# Nanobody mutants against a T9SS type A sorting domain-containing protein

The target is a T9SS type A sorting domain-containing protein from Lewinellaceae.

Target sequence: MNVFPNPSDGRLNLVFPEGFEGGYLVRDLQGREIHKSGIISGSGPFEADLQELRSGVYFIQAVDEVTGKAYSAKFLIK

Starting nanobody, numbered sequentially along the chain: QVQLQESGGGLVQAGGSLRLSCAASGSTLSIFIIGWYRQAPGKEREQVAGINRVGGTYYADSVKGRFTISRDNDTVYLQMNSLKPEDTAVYYCAAYLIRRGRNFGWDDYWGQGTQVTVSS

In silico complex, binder last:
Amino acid sequence: MNVFPNPSDGRLNLVFPEGFEGGYLVRDLQGREIHKSGIISGSGPFEADLQELRSGVYFIQAVDEVTGKAYSAKFLIK
Amino acid sequence: QVQLQESGGGLVQAGGSLRLSCAASGSTLSIFIIGWYRQAPGKEREQVAGINRVGGTYYADSVKGRFTISRDNDTVYLQMNSLKPEDTAVYYCAAYLIRRGRNFGWDDYWGQGTQVTVSS
């Protein structure tokens, strides 16, 4: 899973390996779910609009239902 | 509340084998996606294997061909063969309960870990 740009102004792109089926969550440092995807299929790119979030460090997490692979990435909103 | 319990860790010589088990209290594991993770001292936790609800699998490159994840309704296993000193870590079972609605989500549950030590 690639997440860009990093740092971001709140607009993100996510790219997964081919054959991804599942979804993603965005969490703050306290572990609160700030944003959730719908059900997504394929590699992307998938866009997330997080421009209303405050500057800071966030985590994006995903689970692939086909393989059971979990992803985690840290990103910065400036 | 789902609680996970790992078992099967221990001390083994290089080249040896161990089989880890993960079971849930008060539930079967049949509805969960399961991952095995490990964390060595001073290193980030990494996922070494995963298995979906119907038997689809993932393996980290560092363990491919040596580790095998499998499941039945009650238990998920990690068979670890050809163990190396680099495999020394605390191994964790994680279970993901996928929630499907307008949004994609999950609840995740973690065991307390089991120590695997591979001596040279």
């Amino acid at each position: 899973m690639n997440v860009f740009p990093n740092p971001s102004d709140g607009r993100l792109n996510l790219v997964f390996p081919e054959g991804f089926e599942g979804g993603y969550l965005v969490r703050d440092l306290q572990g609160r779910e700030i944003h959730k995807s719908g059900i997504i299929s394929g590699s992307g790119p998938f866009e997330a609009d997080l421009q209303e979030l405050r500057s800071g460090v966030y985590f994006i997490q995903a689970v692939d239902e086909v393989t059971g692979k979990a992803y985690s990435a840290k990103f910065l909103i400036k | 509340q789902v609680q996970l319990q790992e078992s099967g860790g221990g001390l083994v010589q290089a080249g040896g084998s161990l089989r880890l088990s993960c079971a849930a209290s008060g539930s079967t594991l049949s509805i969960f996606i399961i991952g095995w993770y490990r964390q060595a001292p001073g290193k980030e936790r990494e996922q070494v294997a995963g298995i979906n609800r119907v038997g689809g699998t993932y393996y980290a490159d560092s363990v491919k061909g040596r580790f095998t994840i499998s499941r039945d309704n009650d238990t998920v296993y990690l068979q670890m063969n050809s163990l190396k000193p680099e495999d020394t870590a605390v191994y964790y079972c994680a279970a993901y309960l996928i929630r499907r609605g307008r949004n994609f989500g999950w609840d995740d549950y973690w065991g307390q870990g089991t120590q695997v030590t591979v001596s040279s």

All structures and outcomes here are computed predictions, and none is confirmed by experiment.

## 1. N52Y and Y58R

With N52Y and Y58R, the nanobody is predicted to end up binding far worse than the starting design. In CDR2, Asn52 originally hydrogen-bonds to the backbone of target Glu65 and Val66, while Tyr58 lies against target Thr67 and Lys69. The mutant has no reliable pose, so neither replacement can be singled out, and both are dropped.

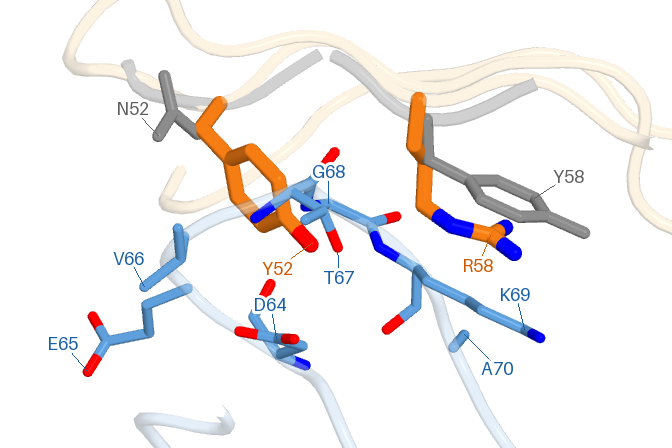
N52Y and Y58R laid onto the earlier pose, with old side chains gray, new ones orange and target Asp64 through Ala70 blue. These views use one predicted model apiece and draw its polar contacts as dashes; a bond that most other predictions lack is treated as absent in the text.

## 2. R102H and W106F

The R102H and W106F mutant, built from the starting design, is predicted to be the stronger binder. In CDR3, Phe106 keeps the tryptophan's contacts with target Leu25, Gln61, Ala62 and Val63. Arg102 only grazes target Gly38, and His102 has no consistent partner. Binder Ile33 and Phe104 gain contact with target Val63 and Ile39, respectively, although binder Arg53 loses its salt bridge to target Glu65. The smaller ring may settle better on this largely nonpolar patch, but its effect is not isolated. Both replacements carry forward.

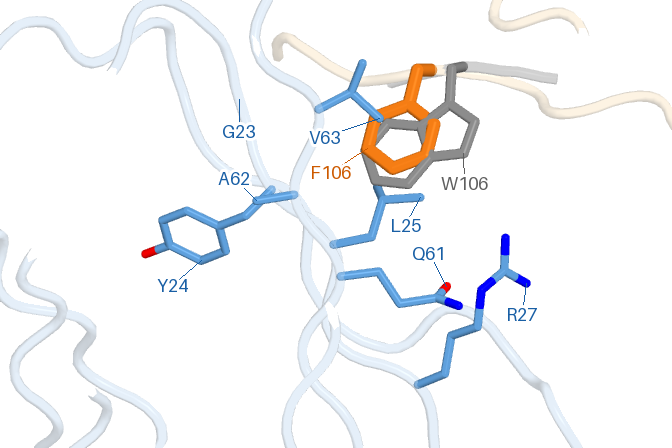
W106F beside target Leu25, Gln61, Ala62 and Val63.

## 3. I33F and F104S

Predicted binding under I33F and F104S is severely impaired relative to the best design so far. Beforehand, Ile33 in CDR1 touches target Val63, Glu65 and Gly68, and Phe104 in CDR3 touches target Ile39. Crowding at 33 or lost nonpolar surface at 104 could be responsible, but the mutant cannot be placed with confidence. Neither replacement is kept.

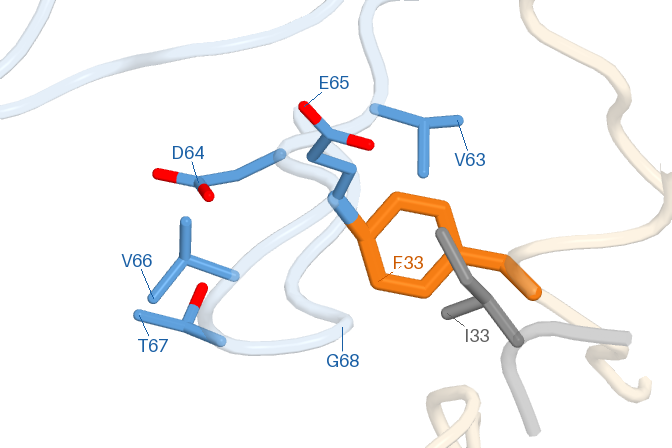
I33F beside target Val63 through Gly68.

## 4. F106P

As for F106P, the nanobody ends up with weaker predicted binding than the best design so far. Proline touches target Gly23 and Tyr24 and leaves the patch around target Leu25 and Val63. Binder Tyr96 and Gly105 gain hydrogen bonds, but binder Tyr58 loses its backbone bond to target Thr67. The new bonds apparently cannot offset these losses, and Phe106 stays.

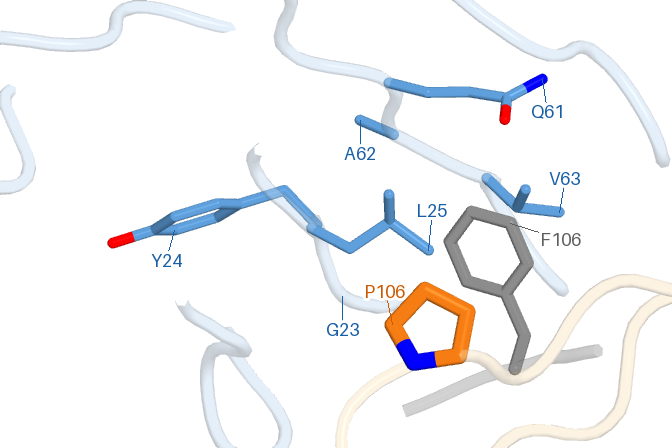
F106P with target Gly23, Tyr24, Leu25 and Val63.

## 5. F106N

The F106N mutant derives from the best design so far and is predicted to be a much weaker binder. No dependable pose emerges. A small polar amide is probably a poor cover for target Leu25 and Val63, which, together with the proline result, suggests that this patch favors an aromatic ring. The replacement is discarded.

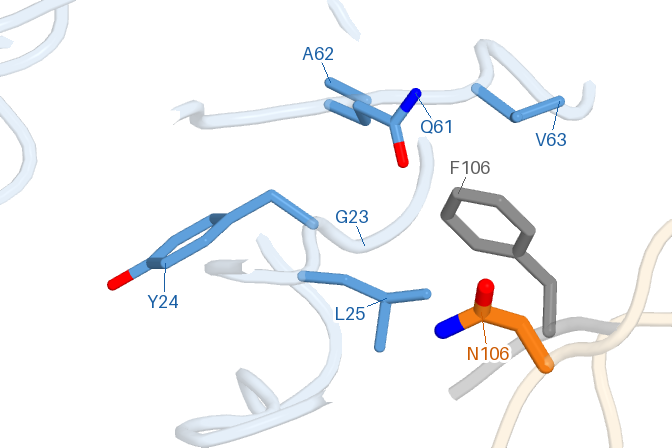
F106N laid onto the earlier pose, near target Leu25, Gln61 and Val63.

## 6. F104M and G105Y

Under F104M and G105Y, modelled binding is impaired. Met104 touches target Gly38 and Ile39 but lacks the backbone hydrogen bond that Phe104 makes with target Ser37. Tyr105 reaches target Lys36, whereas the glycine only brushes target Leu25. Despite gains elsewhere, CDR2 loses hydrogen bonds to target Glu65 and Thr67, suggesting that these CDR3 changes shift the wider interface. The best design so far stands.

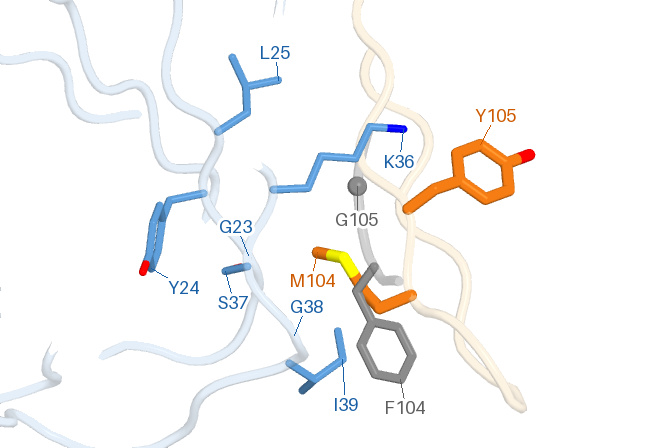
F104M and G105Y with target Leu25 and Lys36 through Ile39.

## 7. N52D and F104Y

With N52D and F104Y, the nanobody is expected to end up binding far worse, and its pose is uncertain. Aspartate cannot donate hydrogen bonds to the target backbone as Asn52 can, and tyrosine adds a hydroxyl to a ring that sits against nonpolar target Ile39. Either could be costly, and both are dropped.

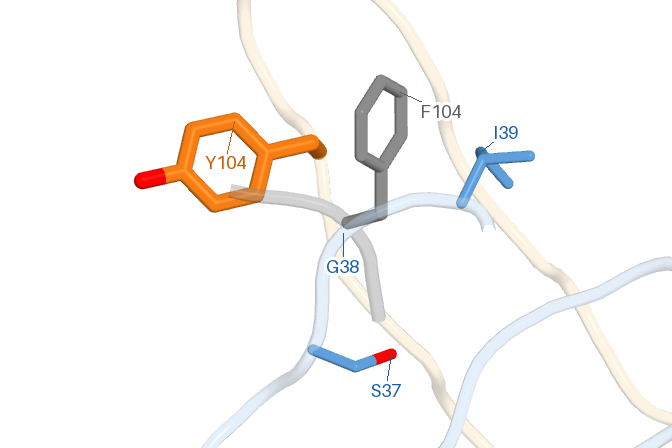
F104Y laid onto the earlier pose, beside target Ser37, Gly38 and Ile39.

## 8. N52S and G101S

Built from the best design so far, the N52S and G101S mutant is the stronger predicted binder. Ser52 gives up the hydrogen bond to the backbone of target Glu65, keeps the one to target Val66 and adds contact with target Thr67. A shorter polar side chain may fit this target loop more closely. Position 101 in CDR3 has no lasting contact before or after, although an indirect contribution remains possible. Both replacements carry forward.

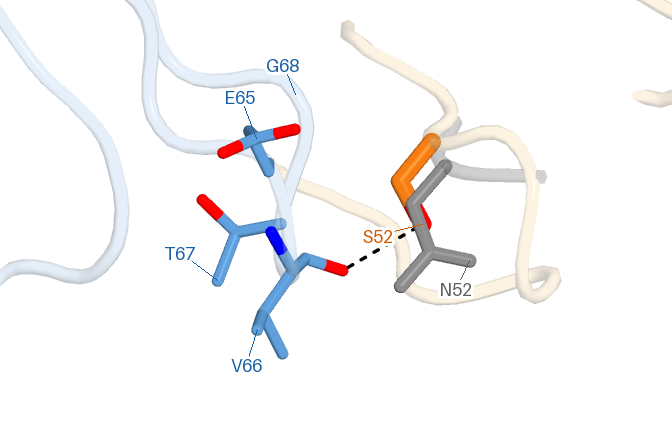
N52S beside target Glu65, Val66 and Thr67.

## 9. G56D

Computed binding under G56D is severely impaired. Both glycine and aspartate at this CDR2 position only skim target Val66 and Thr67, so the direct contacts explain little. However, binder Ser52 loses contact with target Thr67, binder Tyr58 loses its backbone bond to that residue, and binder Arg99 loses a salt bridge to target Glu33. Glycine may permit a loop shape that a side chain disturbs, and it stays.

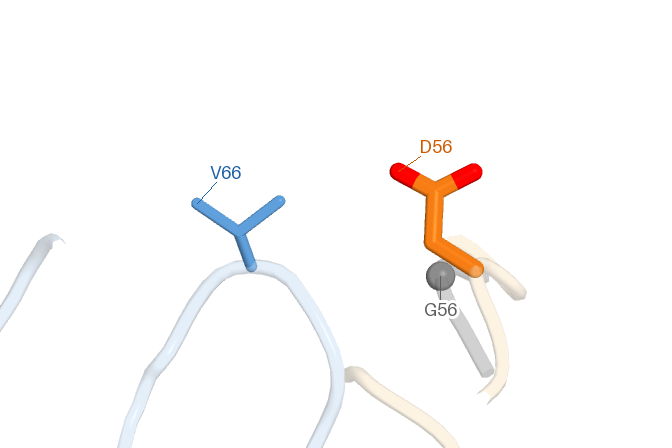
G56D next to target Val66.

## 10. Y58Q

As for Y58Q, the nanobody ends up binding worse in the prediction. Glutamine still meets target Lys69 but loses both the packing and the backbone hydrogen bond with target Thr67. The tyrosine ring plausibly holds its own backbone in position for that bond. Tyr58 is retained.

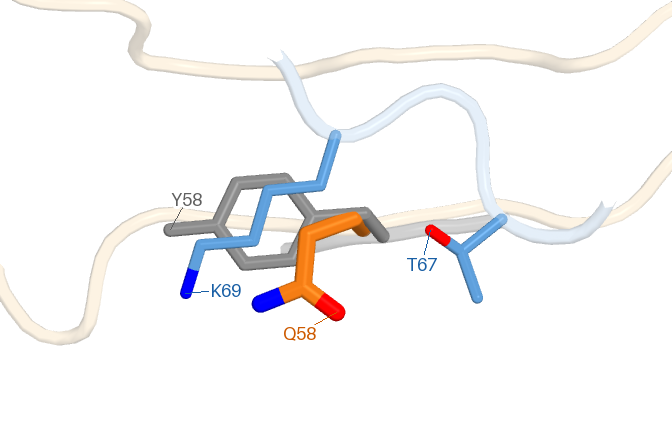
Y58Q with target Thr67 and Lys69.

## 11. R53S and Y96F

The R53S and Y96F mutant, made from the best design so far, is predicted to be the weaker binder. Arg53 in CDR2 by now pairs with target Glu65 again, and serine removes that salt bridge. In CDR3, Phe96 keeps the tyrosine's contact with target Val63 but loses target Ala70. Either loss could matter, and neither replacement is kept.

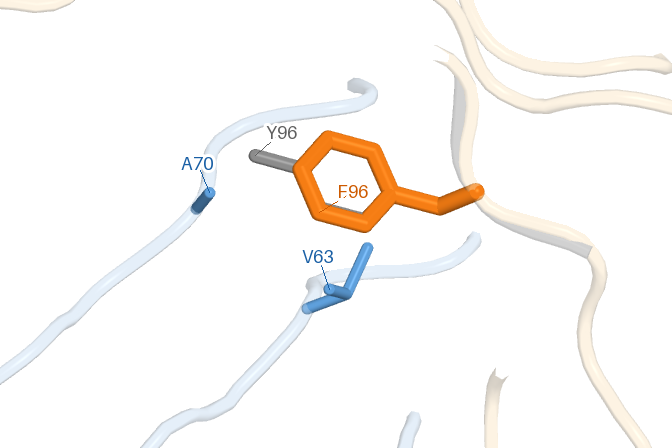
Y96F with target Val63 and Ala70.

## 12. G56I

Under G56I, predicted binding is impaired. Like glycine, isoleucine hardly engages target Val66 and Thr67, while binder Ser52 and Tyr58 lose their hold on target Thr67. A nonpolar side chain thus disturbs the same region as aspartate, which suggests that charge alone is not the problem. Gly56 remains.

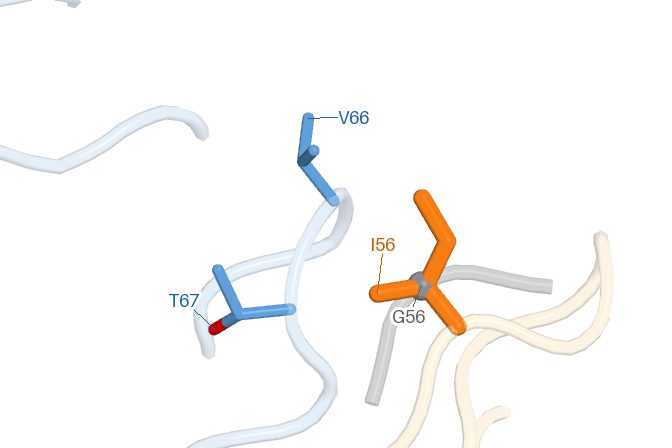
G56I beside target Val66 and Thr67.

## 13. R100W

With R100W, the nanobody is predicted to end up binding better than the best design so far. Arg100 in CDR3 touches target Ile39 and forms a salt bridge with target Glu65. Tryptophan spreads across target Gly22, Gly23, Gly38, Ile39 and Glu65, and hydrogen-bonds to that glutamate. The glycines probably leave an open surface that suits a broad, flat ring. Binder Ser101 and Asn103 also gain hydrogen bonds with target Lys36, while binder Phe104 trades target Gly22 and Ile39 for Val63. The replacement carries forward.

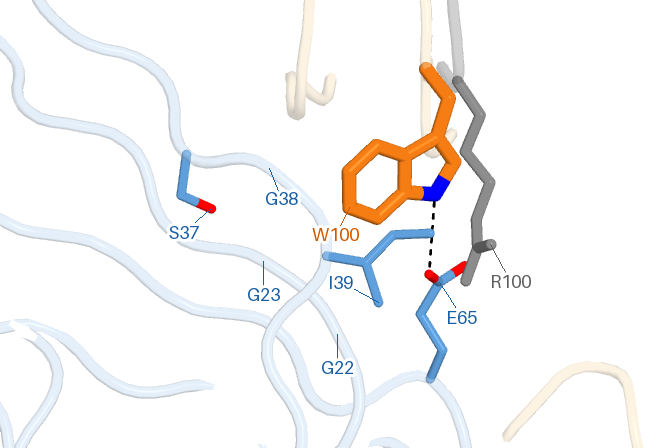
R100W with target Gly22, Gly23, Gly38, Ile39 and Glu65.

## 14. G56V and S101Y

The G56V and S101Y mutant starts from the best design so far and is modelled as a much weaker binder. Tyr101 preserves the backbone hydrogen bond to target Lys36. Val56 now rests against target Val66, but target Thr67 again loses its contact with binder Ser52 and its backbone bond with binder Tyr58. This recurring pattern points to position 56, without clearing Tyr101. Both replacements are dropped.

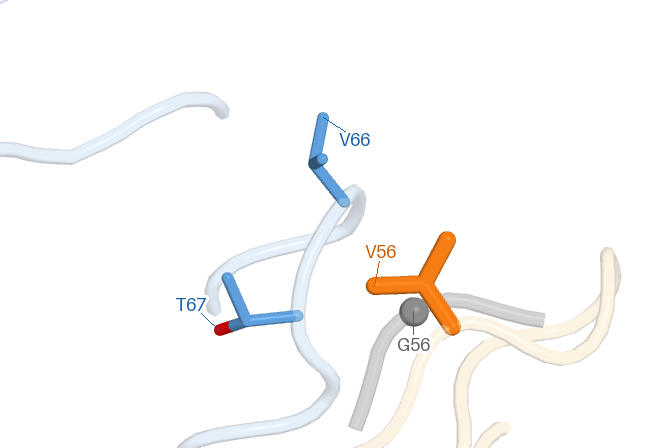
G56V beside target Val66 and Thr67.

## 15. F104G

Expected binding under F104G is severely impaired. In the best design so far, Phe104 covers target Gly23, Tyr24, Leu25 and Val63 and forms a backbone hydrogen bond with target Ser37. Glycine makes only a glancing contact with target Lys36, and binder Arg99 and Asn103 lose interactions with target Glu33 and Lys36, respectively. The ring appears to anchor the surrounding loop, and it stays.

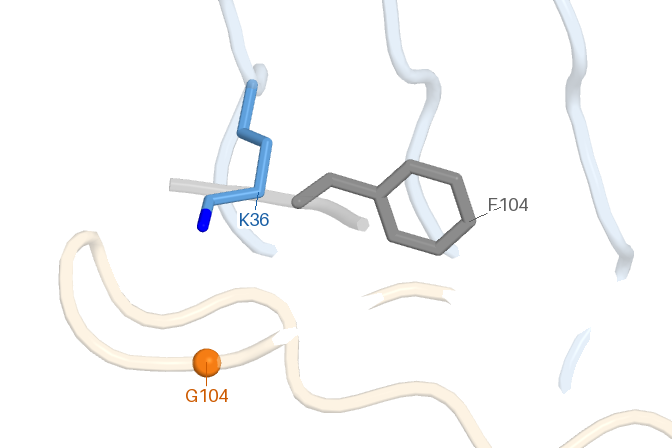
F104G near target Lys36, with the old binder laid onto the new pose.

## 16. V54D and W100R

As for V54D and W100R, the nanobody ends up with weaker predicted binding. Arg100 restores its salt bridge with target Glu65 but leaves the target's glycine-rich surface, and binder Ser101 and Asn103 lose their hydrogen bonds with target Lys36. In CDR2, Val54 scarcely reaches target Glu65 and Val66, and Asp54 makes no stable contact. Undoing R100W probably contributes, although an added acid near target Glu65 may also hurt. Neither replacement is kept.

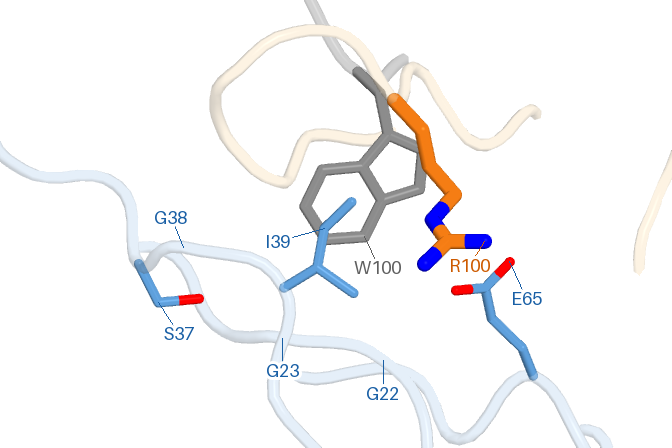
W100R with target Gly22, Gly23, Gly38, Ile39 and Glu65.

## The final design and what the target favors

The best design overall is mutant 13, which carries N52S, R100W, G101S, R102H and W106F. Its interface is confidently modelled, and it is predicted to bind far better than the start.

Final sequence: QVQLQESGGGLVQAGGSLRLSCAASGSTLSIFIIGWYRQAPGKEREQVAGISRVGGTYYADSVKGRFTISRDNDTVYLQMNSLKPEDTAVYYCAAYLIRWSHNFGFDDYWGQGTQVTVSS

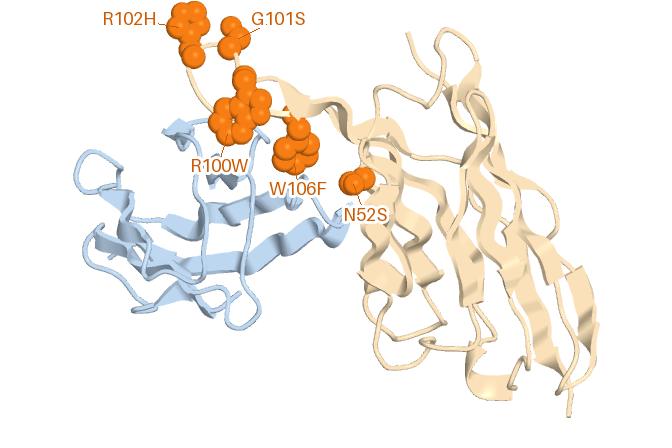
The final complex, with the target pale blue, the binder pale orange and side chains that differ from the start as orange spheres.

The predictions favor aromatic side chains in CDR3: tryptophan at 100 over the target's glycines and Ile39, and phenylalanines at 104 and 106 around target Leu25 and Val63. Polar contacts border these rings, with binder residues 101 to 103 hydrogen-bonding to target Lys36 and binder Arg99 pairing with target Glu33.

They also favor a close fit to the target segment from Glu65 to Ala70. CDR2 supplies a small polar residue at 52, glycine at 56 and tyrosine at 58, supported by binder Ile33, Arg53, Tyr96 and framework Gln47. The evidence is firmest at binder positions 56, 58, 100, 104 and 106, where replacements are tested alone.

The predictions disfavor adding a side chain at 56, removing the rings at 104 or 106, and disturbing the backbone hydrogen bond between binder Tyr58 and target Thr67. Every mutant seen to lose that bond has weaker predicted binding, even when it gains contacts elsewhere.